Researcher: The target is a hydrogenase maturation protease from Chloroflexota, possibly one domain of it: MKTLVLGLGNPLLCDDAVGLHTVRRLQPLLSGAADVEVDEDYRGGLRLMERLIGFDRAIIVDAICSGAAPGTVHRLSPDGIPTQHSASAHDANLRTALEFGRQAGAQLPADDRILLIGIEASDVLSFRESLTPEVQAAIPGAVRMILEELEAGRGKT

The starting design is an 84-residue minibinder: DDEDDEDEELIERLRQQERDLDEAARDIVKAFARIIRAFERRHGDAGNDPDDDLLDEMRQYMEDLLDEVEPIKARIRQYIRRRQ

Modelled complex:
Amino acid sequence: MKTLVLGLGNPLLCDDAVGLHTVRRLQPLLSGAADVEVDEDYRGGLRLMERLIGFDRAIIVDAICSGAAPGTVHRLSPDGIPTQHSASAHDANLRTALEFGRQAGAQLPADDRILLIGIEASDVLSFRESLTPEVQAAIPGAVRMILEELEAGRGKT
Amino acid sequence: DDEDDEDEELIERLRQQERDLDEAARDIVKAFARIIRAFERRHGDAGNDPDDDLLDEMRQYMEDLLDEVEPIKARIRQYIRRRQ
Repeated sequence: MKTLVLGLGNPLLCDDAVGLHTVRRLQPLLSGAADVEVDEDYRGGLRLMERLIGFDRAIIVDAICSGAAPGTVHRLSPDGIPTQHSASAHDANLRTALEFGRQAGAQLPADDRILLIGIEASDVLSFRESLTPEVQAAIPGAVRMILEELEAGRGKT
Repeated sequence: DDEDDEDEELIERLRQQERDLDEAARDIVKAFARIIRAFERRHGDAGNDPDDDLLDEMRQYMEDLLDEVEPIKARIRQYIRRRQ
């Protein structure tokens, strides 16, 4: 089983970078795992779907703005992404891109093998390279959740 | 006052991101064309029409991604201007 862990975000838009910071924390913890690839991508959309080709499972880490308290960590499926009020659409309509890719013949993970880790943002509009304190504080919990998901997936048949 | 507190390193990264966003917009168009062509090849034999609803959803998705690019570039330009 081959898993992609992918952090999304714009590194210059404050909390929009939280997915990038999260996977950077994961990288050294997973450097010896041959069945897990860890990466970052600023460019979502169809490039996101194409990045998933050839993997059995994916975990995508991104900022969301759903009205919950900043720093809340959500577990979502591709169909469960709430409407975002943000400067980014990089994981919007992922389900549509996946369906189109499958009908075009791409080998993509099934929807129940794609997990979205959404971290509730406070500020995705200020031009800053740092996170707000509440969002930064969410990262250790998000990292633990991802590691737990990876271990659980290894026990599945 | 606040205008004297310039972050030259951030401004340079924003100028680079503005250039990168132009390239990203071109890449979005190319990726959609590539994938639509692959879809049409797989489904375009005689007697079968493509799923028009899915194609329309993909076109809307491309347009939504492209519509995100210019507002970000405009905000970058305004931010740099206000830091003078």

How does it sit?

Modeller: Two helices lie across the target. At one end, binder L14, I76 and Y79 gather around target F127. In the middle, binder Y61 and L65 rest against the loop carrying target G45. Farther along, binder I35 and M58 cover target L46 and F100. These structures and all effects on binding are computed estimates, untested by experiment.

Researcher: Binder D27 forms a salt bridge with target R43. Does binding survive D27R intact?

Modeller: Yes, it is predicted to stay about the same. The bridge disappears and the arginine sits near positively charged target R47, so this pairing seems to matter little. The starting design stays.

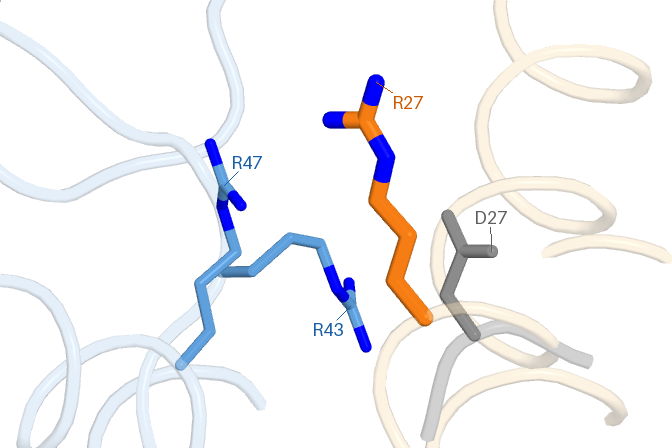
D27R beside target R43 and R47, with the old side chain gray, the new one orange and target residues blue. Each close-up shows one of several predicted models, with close polar atoms joined by dashes; the discussion ignores those that don't recur across predictions.

Researcher: Binder A31 touches target L46. Which way, if any, does binding move with A31I?

Modeller: Upward: predicted binding improves. Isoleucine keeps target L46 and also reaches R47 and E50, probably filling space that alanine leaves open against that helix. This becomes the best design so far.

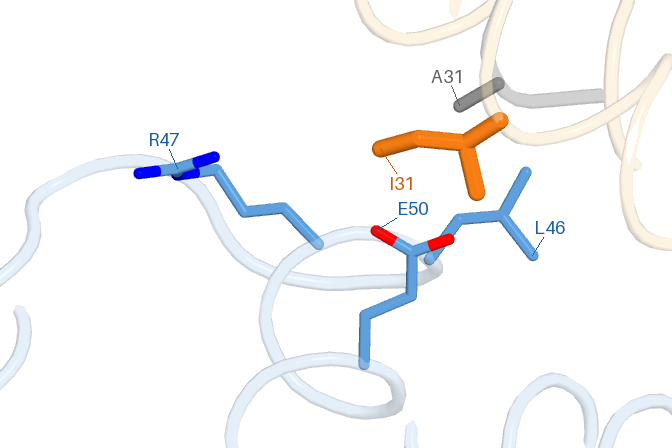
A31I with target L46, R47 and E50.

Researcher: Binder R34 pairs with target E50, binder R42 touches target A104 and G105, and binder L54 meets target F100 and Q103. Are R34E, R42K and L54A together likely to make the binder stickier?

Modeller: No, it is predicted to be less sticky. E34 faces the like charge of target E50, A54 has no lasting contact, and K42 hydrogen-bonds to the backbone of target Q103. Repulsion and lost packing are plausible causes, but cannot be separated. All three are dropped.

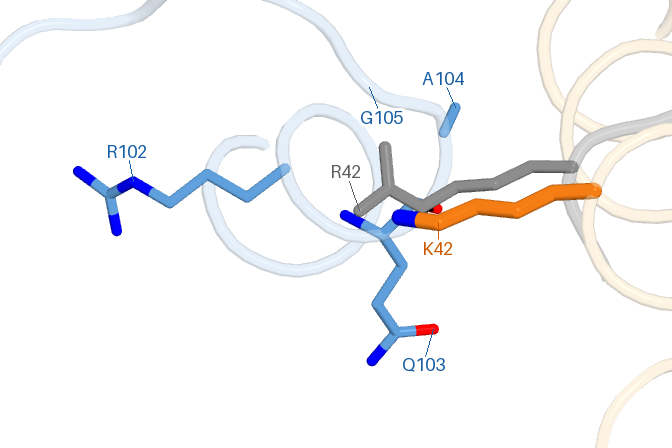
R42K with target Q103, A104 and G105.

Researcher: Binder F39 rests on target Q103. Does binding survive F39Y?

Modeller: Yes, intact in the model. Tyrosine touches target Q103 and A104, and binder Y61 and E68 pick up contacts, apparently without benefit. F39 stays.

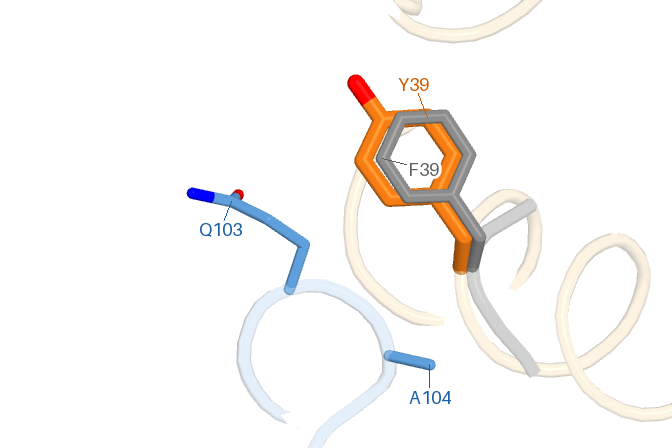
F39Y with target Q103 and A104.

Researcher: Binder I35 now lies against target M49. Does I35T shift binding in either direction?

Modeller: No clear shift is predicted. Threonine touches target F100 instead, so perhaps one contact replaces the other. I35 is retained.

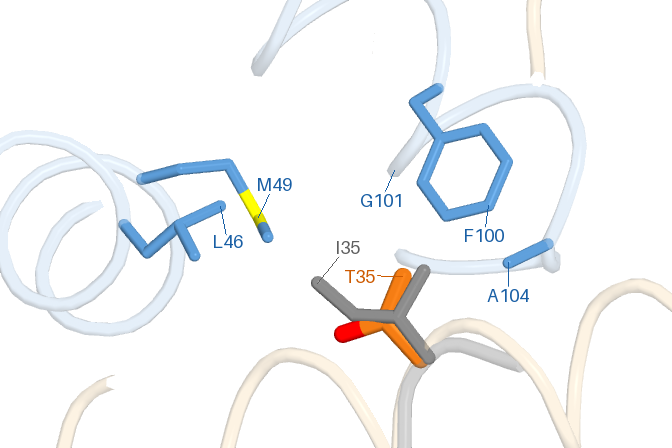
I35T among target L46, M49 and F100.

Researcher: Binder R13 touches target L12 and pairs with E129, while binder I31 and I35 cover target L46, R47, M49 and E50 between them. Would R13W, I31P and I35K make it stickier?

Modeller: No, the prediction is far less sticky. The variant cannot be placed reliably, so its contacts are unknown. Proline may disrupt the first helix, tryptophan cannot keep the salt bridge, and lysine brings charge to a greasy patch, but no single cause is established. None is kept.

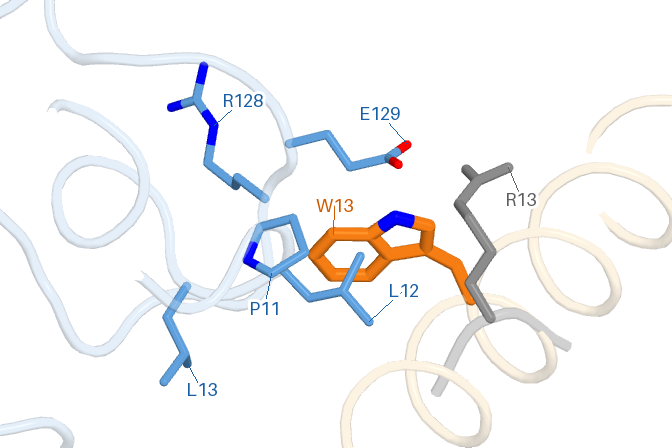
R13W near target L12 and E129, with the variant laid onto the earlier design's pose.

Researcher: Binder L65 now leans on target L46. Does binding come through L65E intact?

Modeller: Yes, and predicted binding improves greatly. Glutamate lies against target G45, hydrogen-bonds to the backbone of L46 and makes a backbone hydrogen bond with R43. Target L46 begins a helix, where free backbone NH groups often welcome a carboxylate, which may explain the gain. Nearby contacts rearrange, bringing binder L21 and A24 onto target Y42. The best design so far now carries A31I and L65E.

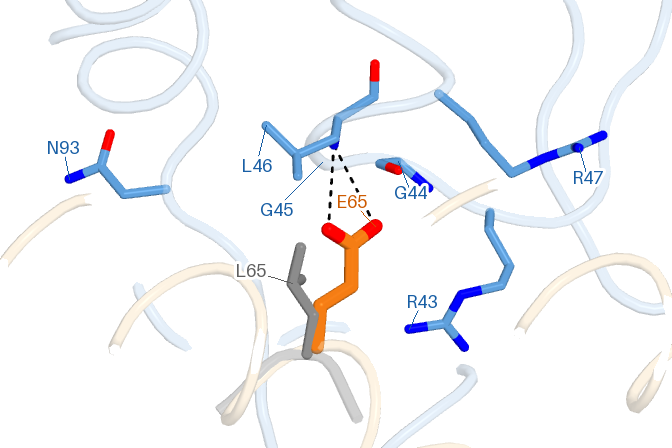
L65E with target R43, G44, G45 and L46.

Researcher: With binder E65 holding that stretch of target backbone, which way does E65K take binding?

Modeller: Steeply downward, by prediction. Lysine only grazes target A89 and N93, and binder L21 and A24 leave target Y42. Its positive tip cannot accept hydrogen bonds, which fits a site that prefers a carboxylate. E65 stays.

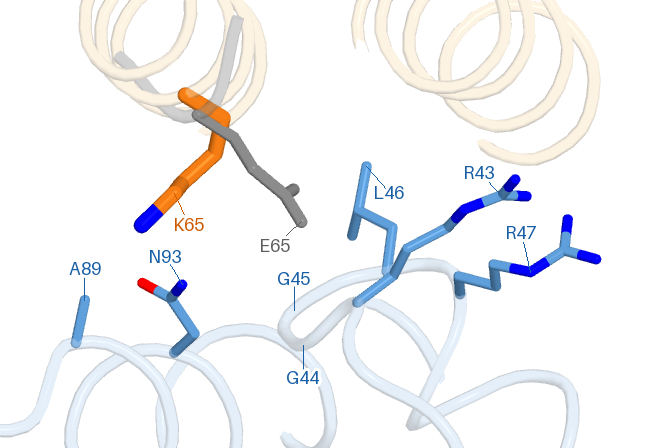
E65K with target G45, L46, A89 and N93.

Researcher: Binder I35 still touches target M49. Is I35T likely to add stickiness with E65 present?

Modeller: No, modelled binding is about unchanged. Threonine again meets target F100, suggesting that a smaller branched side chain suffices. It is not adopted.

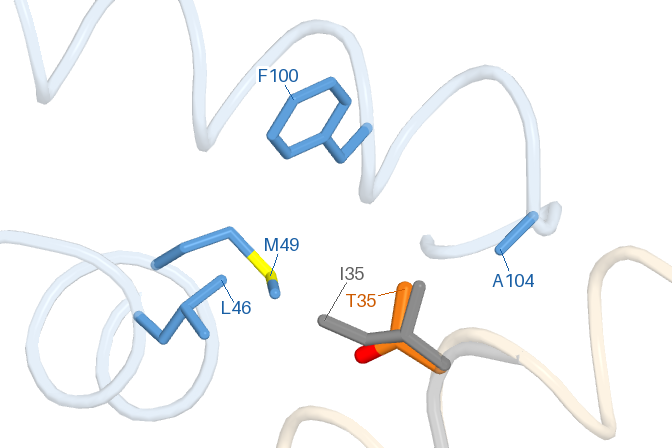
I35T with target M49, F100 and A104.

Researcher: Binder Y79 sits against target F127. Does binding survive Y79N intact?

Modeller: No, it is predicted to weaken. Asparagine still reaches target F127 but probably covers it less well than an aromatic ring. Among other shifts, binder L10 loses target F127 and binder R13 loses target L12. Y79 remains.

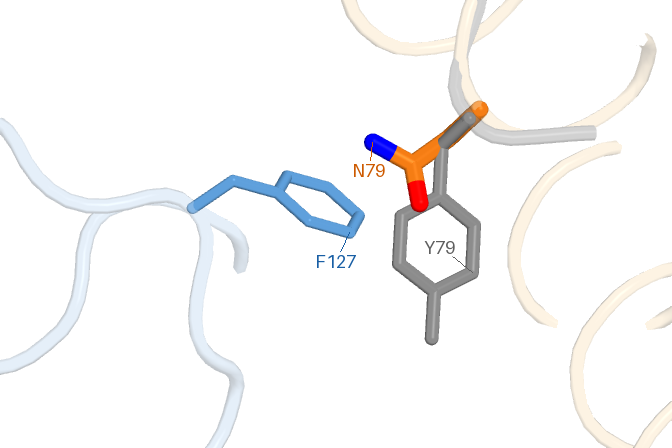
Y79N beside target F127, with the old binder laid onto the new pose.

Researcher: Binder Q17 hydrogen-bonds to target N10 and touches L12, and binder F39 meets target Q103 and A104. Binder Y61 nestles among target G45, L46, A92, T96, A97 and F100, bonding to the N93 backbone. Where does binding go with Q17K, F39V and Y61R?

Modeller: Downward: computed binding deteriorates sharply. Both hydrogen bonds vanish. K17 keeps target L12, V39 keeps target Q103, and R61 retains only target N93, T96 and F100. Losing the enclosed tyrosine is a reasonable suspect, though this round does not isolate it. The set is discarded.

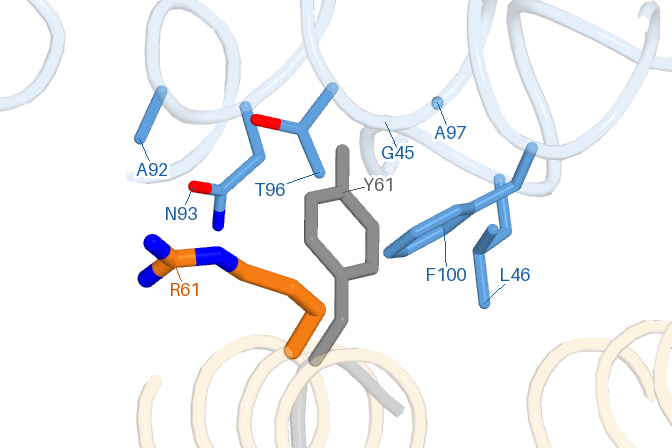
Y61R among target G45, L46, N93, T96 and F100.

Researcher: Binder L21 touches target Y42. Is L21I likely to be stickier?

Modeller: No, little change is expected. Isoleucine, similarly sized and nonpolar, keeps target Y42 and seems to do the same job. L21 stays.

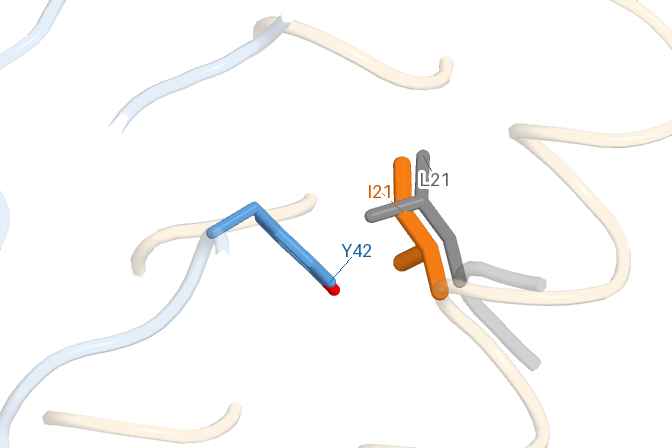
L21I beside target Y42.

Researcher: Binder R75 hydrogen-bonds to the backbone of target L125 and lies against F127. Does binding withstand R75K?

Modeller: Yes, it is predicted to hold. Lysine keeps both interactions, so either long, positive hydrogen-bond donor appears adequate. R75 is retained.

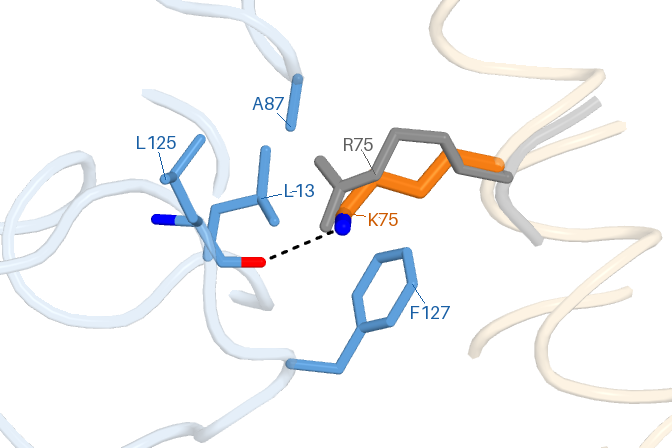
R75K with target L125 and F127.

Researcher: Binder A24 touches target Y42, binder A25 has no stable target contact, and binder F39 meets target Q103 and A104. In which direction, if any, do A24W, A25E and F39Y move binding?

Modeller: Upward: modelled binding improves. W24 spreads over target Y42, R43 and G44, while binder D27 switches its salt bridge from target R47 to R43. E25 finds no steady partner, and Y39 keeps the same neighbors. Since F39Y alone is neutral in an earlier design, tryptophan's broad ring is the likeliest contributor, but that is an inference. All three join the best design so far.

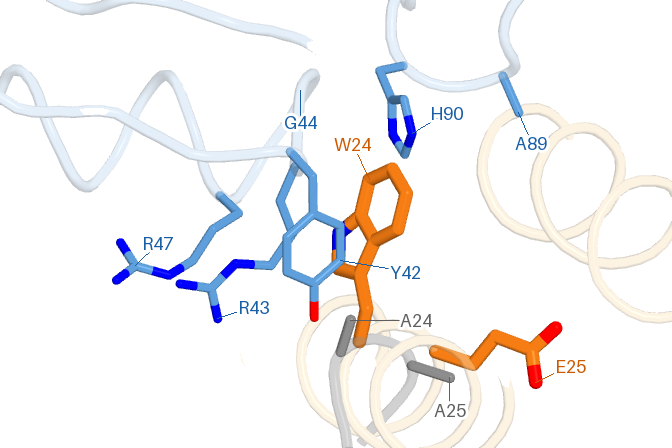
A24W and A25E with target Y42, R43 and G44.

Researcher: Binder E65 still touches target G45 and bonds to the L46 backbone. Would E65H make the binder stickier?

Modeller: No, less sticky in the prediction. Histidine lies against target A92 without that hydrogen bond, and binder W24 loses target G44. Like leucine and lysine, it lacks the carboxylate this site seems to favor. E65 remains.

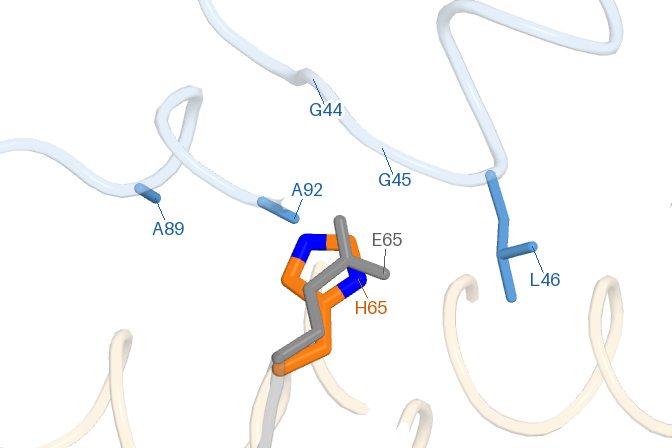
E65H with target G45, L46 and A92.

Researcher: Binder L10 rests on target F127. Does binding survive L10N intact?

Modeller: No, it is expected to weaken. Asparagine leaves target F127 and merely brushes E129, while binder R13 loses target L12. Reduced nonpolar cover for target F127 is the likely reason, and new salt bridges elsewhere apparently do not compensate. L10 stays.

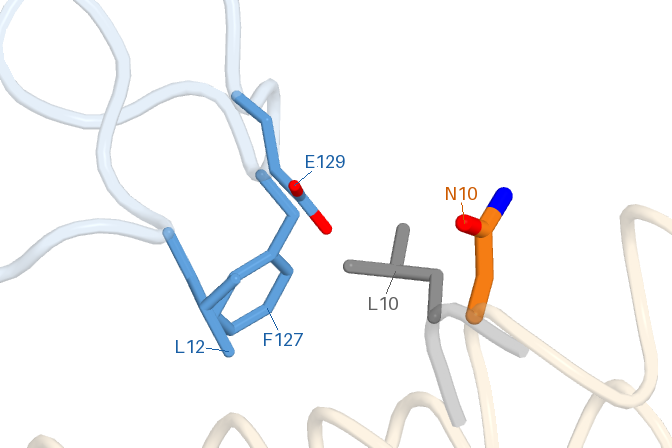
L10N with target L12, F127 and E129.

Researcher: Which design is best overall?

Modeller: The one with substitutions A24W, A25E, A31I, F39Y and L65E, predicted to bind far better than the start, with a confidently modelled interface: DDEDDEDEELIERLRQQERDLDEWERDIVKIFARIIRAYERRHGDAGNDPDDDLLDEMRQYMEDELDEVEPIKARIRQYIRRRQ

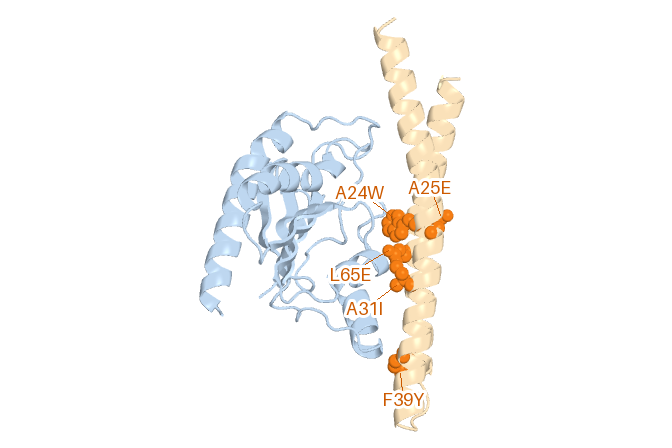
The whole final complex, with the target pale blue, the binder pale orange and side chains that differ from the start as orange spheres.

Researcher: What does this target want from a binder?

Modeller: At the center, the predictions favor glutamate at binder position 65, meeting the backbone where the target's L46 helix begins, and a larger nonpolar side chain such as isoleucine at 31. Aromatics also look favorable at binder 24, over target Y42 to G44, and at 61, between target L46 and F100, though both readings come from combined substitutions. Around target F127, they favor nonpolar or aromatic cover from binder L10 and Y79.

There is latitude elsewhere on the binder: aspartate or arginine at 27, leucine or isoleucine at 21, isoleucine or threonine at 35, phenylalanine or tyrosine at 39, and arginine or lysine at 75. The predictions disfavor leucine, histidine or lysine at 65 and asparagine at 10 or 79. Less certainly, they argue against proline within the first helix, arginine at 61, and a negative charge facing target E50.